Interviewer: A phenylalanine on a target helix sits amid the binder's side chains at this site. The target is a DUF4154 domain-containing protein from Pseudobacteriovorax antillogorgiicola: MKYFMRYIWILLIGVLFRERLWAADVPPKFQGVLTAKVLKYDRNLEDRVKQTIVIGFVFSSKNEESRSHENNFFEPFSTILEKQKIKNMEVEVKKIDLASQDLAKVLEDKKISNVYISKGIEEQVLASLEKLPNKRVLSFAGIRSMGICVSYELIQGKPKIFVNMDASKKAGAEFDARFLRAAEKI

The starting design is a 67-residue minibinder: MSEKEKKIRILAEIVVEFADPNPSEEFLQMLVDSAVNHVVPNEEEKEEYKKKFRKHYAEFKKEKEAQ

This is the structural model for those sequences.
């Protein structure tokens, strides 16, 4: 019995170690490729944007996890996205720091209808988005969270795109069926 | 195939499936470097895994074009 319990613990540690190695985030440039594809397949994109697709990268410099995420993620993510044209529109990615800016005001003033939510502030940002007079803001993240429209995770070393169908519909998005076949609907 | 190469192969598949079918060499190289820097911590191994990425990329492209 005692040695059997030790073997179980060794096996559990081995499994957890393997999952941690394979549970790493999708690299930021690859999330840029995926984000461009999602926007390309949103049939209602032109209802939310006019000439330039602006993506607000939302972080908080007061939150250590969020600040660390911005430091390593924003530049490569924005570089890949800004090198692409989507439906003949240019893409811009703009930082929004919740430590010094009001999210609702920035989204309205800058006409931003697409946001990428950095780590550690997902609930705060989603709560703020719910208070908007116009809730047509499509949300992206590198992890699933209740209410995020589109998320990217590595599951056992495999990249998965998760689409929250209800949240995306509320945000005004309608995705092409070819894209939805490649995604996990949640 | 090693665990590192399996991850590299998966990232190459993402590019074939989701990126521009005819990307510029500059765009493709940025993704190759990103994948290898993310997956391969050993600097001395990085050039080997960049070649593996491009090999898998080419294989997936050929398969997709045959469909």
């Amino acid at each position: 019995m005692k040695y059997f319990m030790r073997y179980i613990w060794i096996l559990l540690i081995g499994v957890l170690f393997r999952e941690r190695l394979w549970a790493a985030d999708v690299p930021p440039k690859f999330q840029g490729v995926l984000t461009a594809k999602v926007l390309k397949y949103d049939r209602n994109l032109e209802d939310r944007v006019k000439q330039t697709i602006v993506i607000g990268f939302v972080f908080s410099s007061k939150n250590e996890e969020s600040r660390s995420h911005e430091n390593n993620f924003f530049e490569p993510f924005s570089t890949i996205l800004e090198k692409q044209k989507i439906k003949n529109m240019e893409v811009e990615v703009k930082k929004i720091d919740l430590a010094s800016q009001d999210l609702a005001k920035v989204l309205e003033d800058k006409k931003i209808s697409n946001v990428y939510i950095s780590k550690g502030i997902e609930e705060q940002v989603l709560a703020s988005l719910e208070k908007l007079p116009n809730k047509r803001v499509l949300s992206f993240a590198g992890i699933r969270s209740m209410g995020i429209c589109v998320s990217y995770e590595l599951i056992q070393g495999k990249p998965k795109i998760f689409v929250n169908m209800d949240a995306s519909k509320k945000a005004g998005a309608e995705f092409d069926a070819r894209f939805l076949r490649a995604a996990e609907k949640i | 195939m090693s665990e590192k190469e399996k991850k590299i192969r998966i990232l190459a598949e993402i590019v074939v499936e989701f990126a521009d079918p005819n990307p510029s060499e500059e765009f493709l190289q940025m993704l190759v470097d990103s994948a290898v820097n993310h997956v391969v911590p050993n600097e001395e191994e990085k050039e080997e895994y960049k070649k593996k990425f491009r090999k898998h990329y080419a294989e997936f492209k050929k398969e997709k074009e045959a469909q």

How do they meet?

Designer: That phenylalanine, target F30, touches all three binder helices, and the first two supply most of the interface. Every structure and binding change here is computed rather than measured.

Interviewer: What does H38F do in the binder's second helix?

Designer: It is predicted to diminish binding. Histidine hydrogen-bonds to the backbone of target D25 and rests against target P27. Phenylalanine keeps the proline contact, but its ring has no polar group to make that bond.

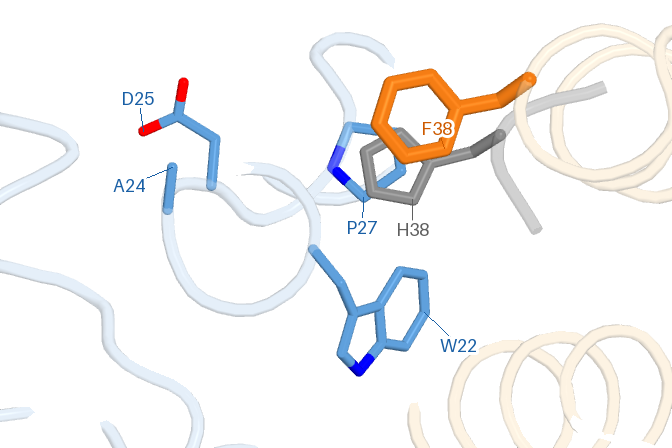
H38F near target W22, A24, D25 and P27, with the old side chain gray, the new one orange and target residues blue. The close-ups each come from a single predicted structure, whose polar contacts are dashed; the description keeps to bonds found in a majority of the models.

Interviewer: And E3L, early in the first helix?

Designer: Predicted binding is essentially unchanged. Glutamate has no steady partner on the target, while leucine reaches target W22, a contact that apparently adds little.

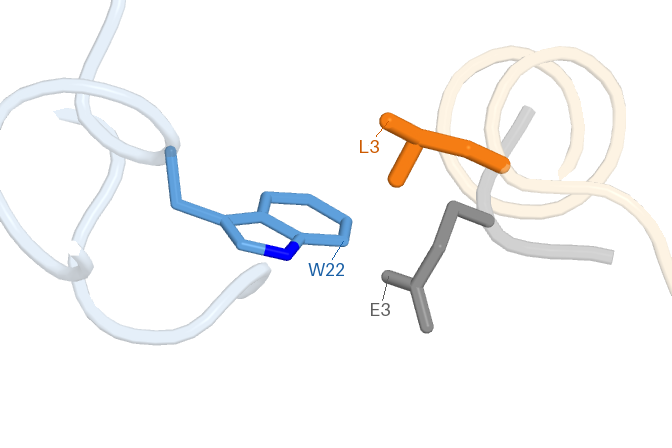
E3L beside target W22.

Interviewer: What about M30R in the second helix?

Designer: The calculation strongly disfavors it. Methionine lies against target K83. Arginine does too, but sets one positive charge beside another, and binder E26 loses its salt bridge to that lysine. Repulsion is a likely cause.

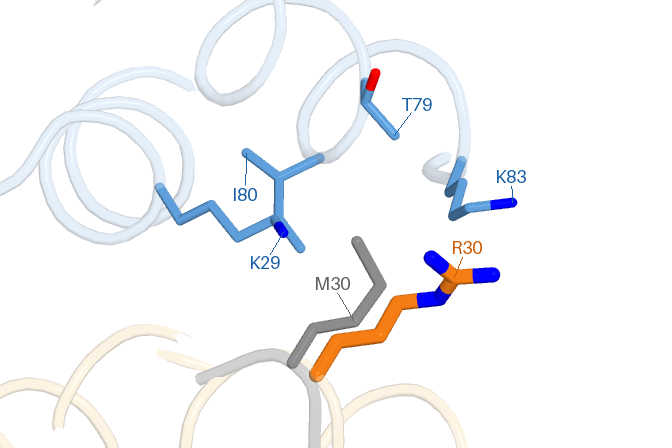
M30R with target K29, T79, I80 and K83.

Interviewer: How does L11M fare in the first helix?

Designer: It scores far below the current lead, still the starting design. Both side chains touch target P27 and F30, so the contacts don't explain the drop.

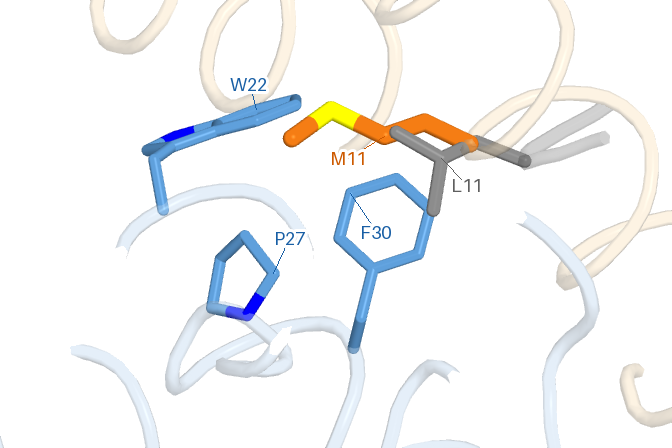
L11M with target W22, P27 and F30.

Interviewer: Back at binder position 38, what about H38R?

Designer: It scores about level with the lead. Arginine keeps the contact with target P27 and loses the bond to D25, just as phenylalanine does. The missing bond alone therefore cannot explain the H38F result; perhaps this spot prefers a polar side chain.

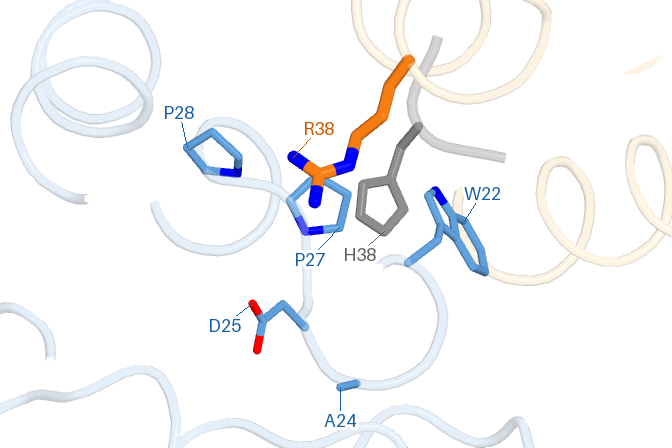
H38R with target W22, A24, D25, P27 and P28.

Interviewer: What happens with L31V in the second helix?

Designer: Predicted binding is sharply reduced. Leucine nestles among target K29, F30, V33 and I80, and with valine the binder cannot be placed reliably. Valine is shorter and less suited to helices, so it may fill this hollow poorly.

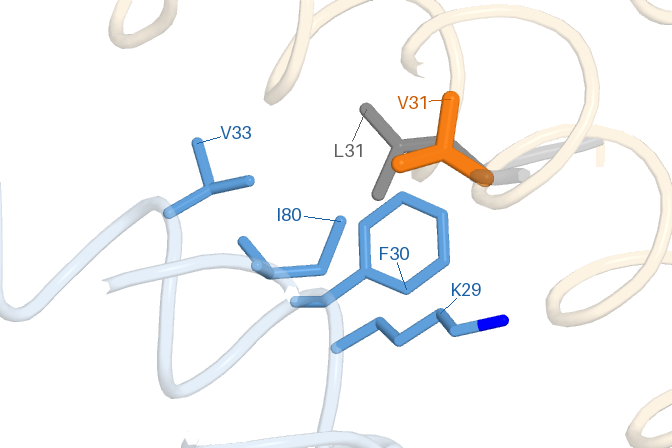
L31V among target K29, F30, V33 and I80.

Interviewer: And L31Q at the same position?

Designer: It is computed to be highly unfavorable, again with an uncertain binding arrangement. Glutamine has more reach but brings a polar amide into largely nonpolar surroundings. Together, these rounds suggest that both leucine's shape and its hydrophobicity matter.

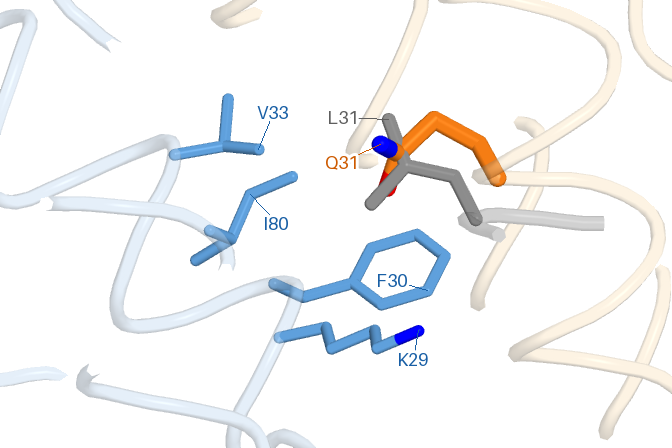
L31Q among target K29, F30, V33 and I80.

Interviewer: What does M30Y do in that helix?

Designer: It is predicted to diminish binding greatly. Methionine leans on target K83, but the tyrosine variant yields no dependable complex to inspect. Tyrosine is uncharged, so this result and arginine's may reflect a need for something both slender and neutral.

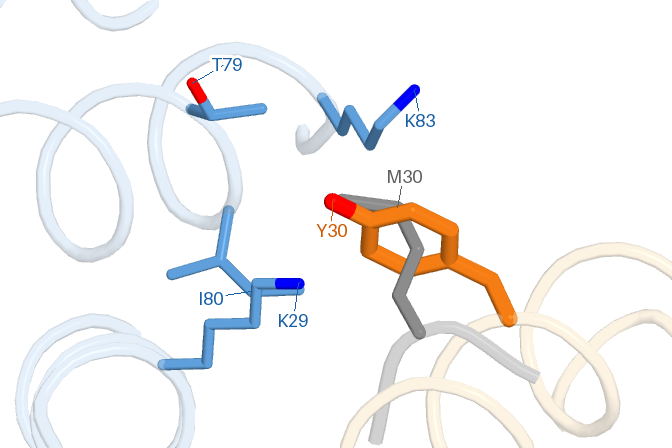
M30Y with target K29, T79, I80 and K83.

Interviewer: Returning to the first helix, how about E3M?

Designer: The calculation is indifferent to it. Neither glutamate nor methionine holds a lasting target contact, consistent with a peripheral position.

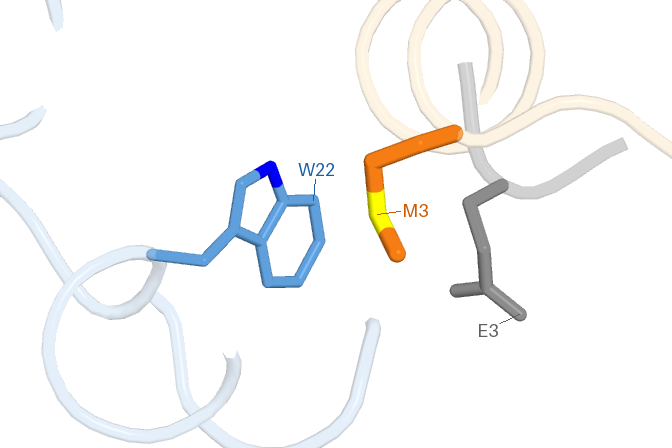
E3M near target W22.

Interviewer: And E17P, late in that helix?

Designer: It is heavily disfavored by the calculation. Glutamate only grazes target K37, yet with proline the binder's placement becomes uncertain. Proline lacks the backbone hydrogen that helices use for bonding, and may distort the turn carrying binder F18, which contacts target L34, K37 and I161.

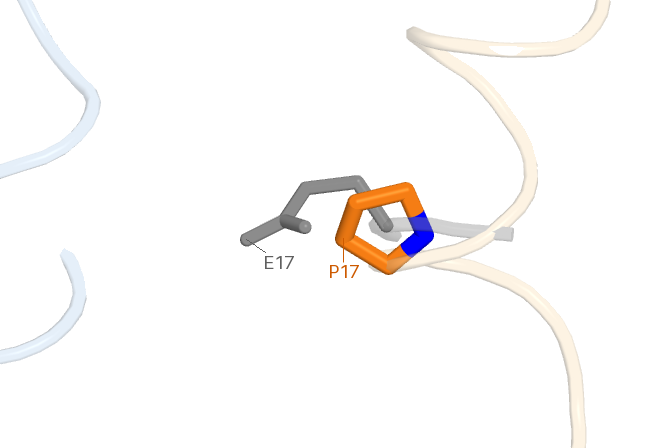
E17P, with the variant laid onto the earlier design's pose.

Interviewer: What about F53H in the third helix?

Designer: It scores far below the lead, which remains the starting design. Binder F53 meets target F30, whereas the histidine variant has no trustworthy docking. A smaller, more polar ring probably suits that hydrophobic cluster badly.

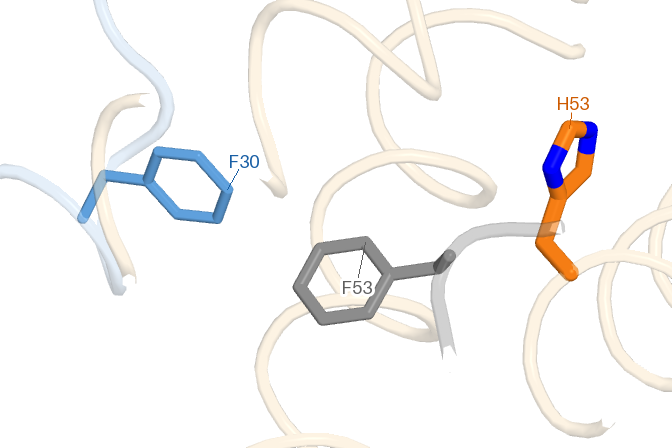
F53H beside target F30.

Interviewer: How does K7W fare in the first helix?

Designer: It is predicted to boost binding, and this variant becomes the current lead. Lysine lies against target W22, while tryptophan contacts target P27 and L154 instead. Its broad ring plausibly covers these nonpolar residues better than a thin, charged chain can.

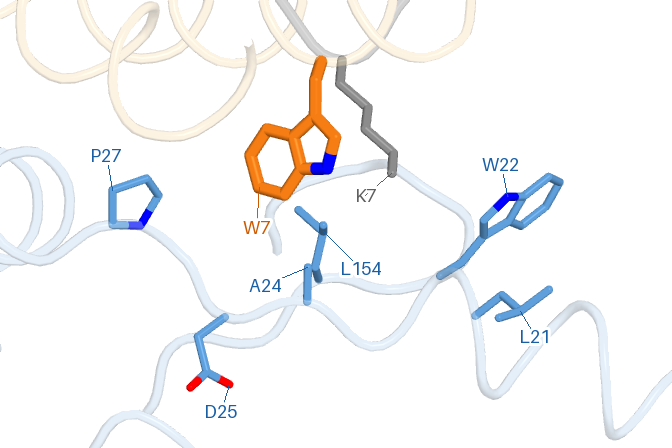
K7W with target W22, D25, P27 and L154.

Interviewer: With W7 in place, what does I10N do a turn further along?

Designer: Predicted binding is improved, so the substitution is kept. Isoleucine simply touches G157 in a target loop. Asparagine hydrogen-bonds to that glycine's backbone and contacts target K158, while binder F18 gains target A182. Glycine leaves its backbone accessible, which may be why a small amide suits this spot.

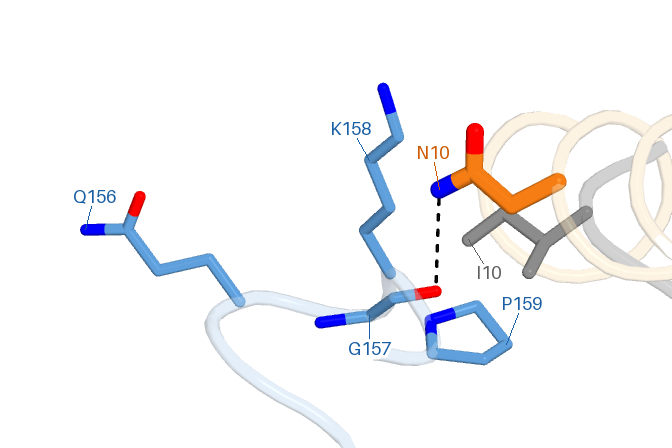
I10N with target Q156, G157, K158 and P159.

Interviewer: And L11F on that background?

Designer: It is favored by the calculation and joins the lead. Phenylalanine retains target P27 and F30 and adds L154 and P159. Elsewhere, binder F27 gains target K83 and binder S34 gains target F30, though binder I14 loses target L34. Given the methionine result, a broad, rigid shape may matter more than hydrophobicity alone, although the two rounds start from different leads.

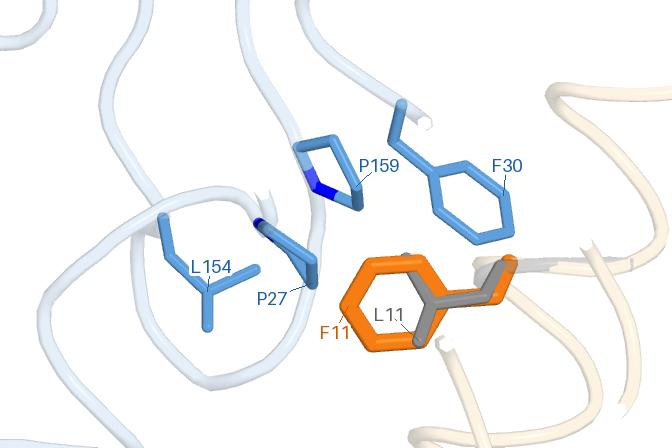
L11F among target P27, F30, L154 and P159.

Interviewer: What about V39L in the second helix?

Designer: Predicted binding stays about the same, and the lead keeps valine. Neither side chain engages the target consistently.

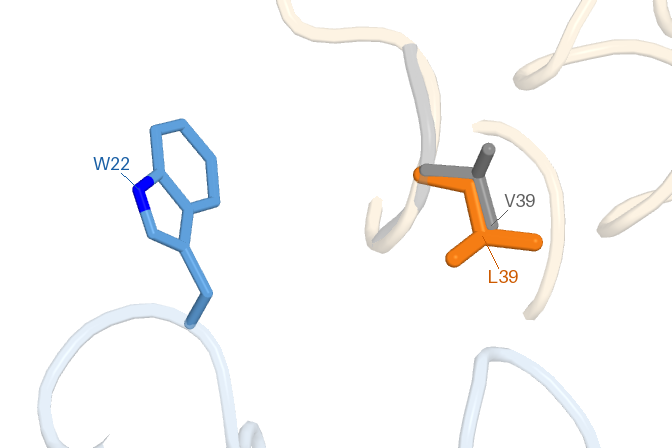
V39L with target W22.

Interviewer: What does N10V do in the first helix?

Designer: It is computed to be very unfavorable, so asparagine stays. Valine still touches target G157 but gives up the backbone bond and target K158. Binder F11, F18 and M30 also lose target P159, A182 and K29 respectively, although binder L31 gains target I80. Both isoleucine and valine score below asparagine, which suggests that the hydrogen bond helps seat this helix.

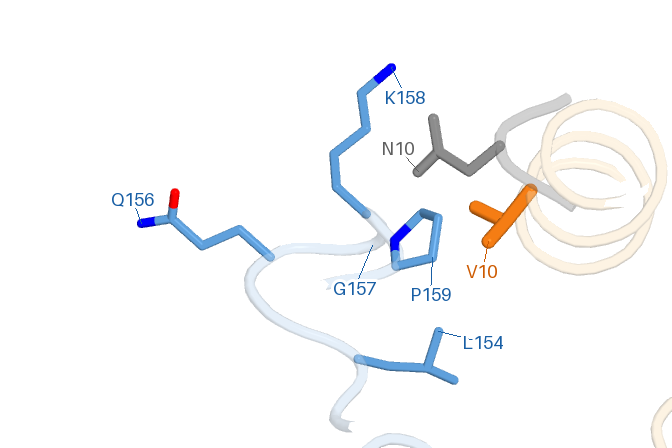
N10V with target L154, Q156, G157, K158 and P159.

Interviewer: Which design comes out best overall?

Designer: K7W/I10N/L11F, which has a confidently modelled interface and predicted binding far above the start: MSEKEKWIRNFAEIVVEFADPNPSEEFLQMLVDSAVNHVVPNEEEKEEYKKKFRKHYAEFKKEKEAQ

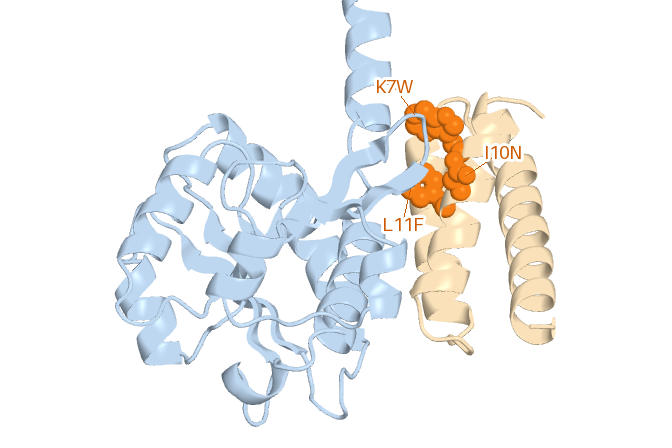
The final complex, with the target pale blue, the binder pale orange and the K7W/I10N/L11F side chains as orange spheres.

Interviewer: So what does this target want from a binder?

Designer: The predictions favor a mostly hydrophobic enclosure for target F30, built from binder F11, I14, V15, L31, S34, A35 and F53. Among the side chains tried, they prefer phenylalanine at 11 and 53 and leucine at 31. Near target L154 and G157, they favor a large aromatic at binder position 7 and, at 10, an asparagine that bonds to the backbone.

Beside target K83, they favor slender, neutral methionine at binder position 30, with binder E26 supplying a salt bridge. Binder position 38 does best with histidine or arginine. Binder F18 and F27 extend the modelled packing, though no substitution tests them, and positions 3 and 39 seem tolerant.

The calculations argue against positive charge or a bulky ring at binder position 30, shorter or polar replacements at 31 and 53, methionine at 11, branched hydrophobes at 10, phenylalanine at 38, and proline late in the first helix.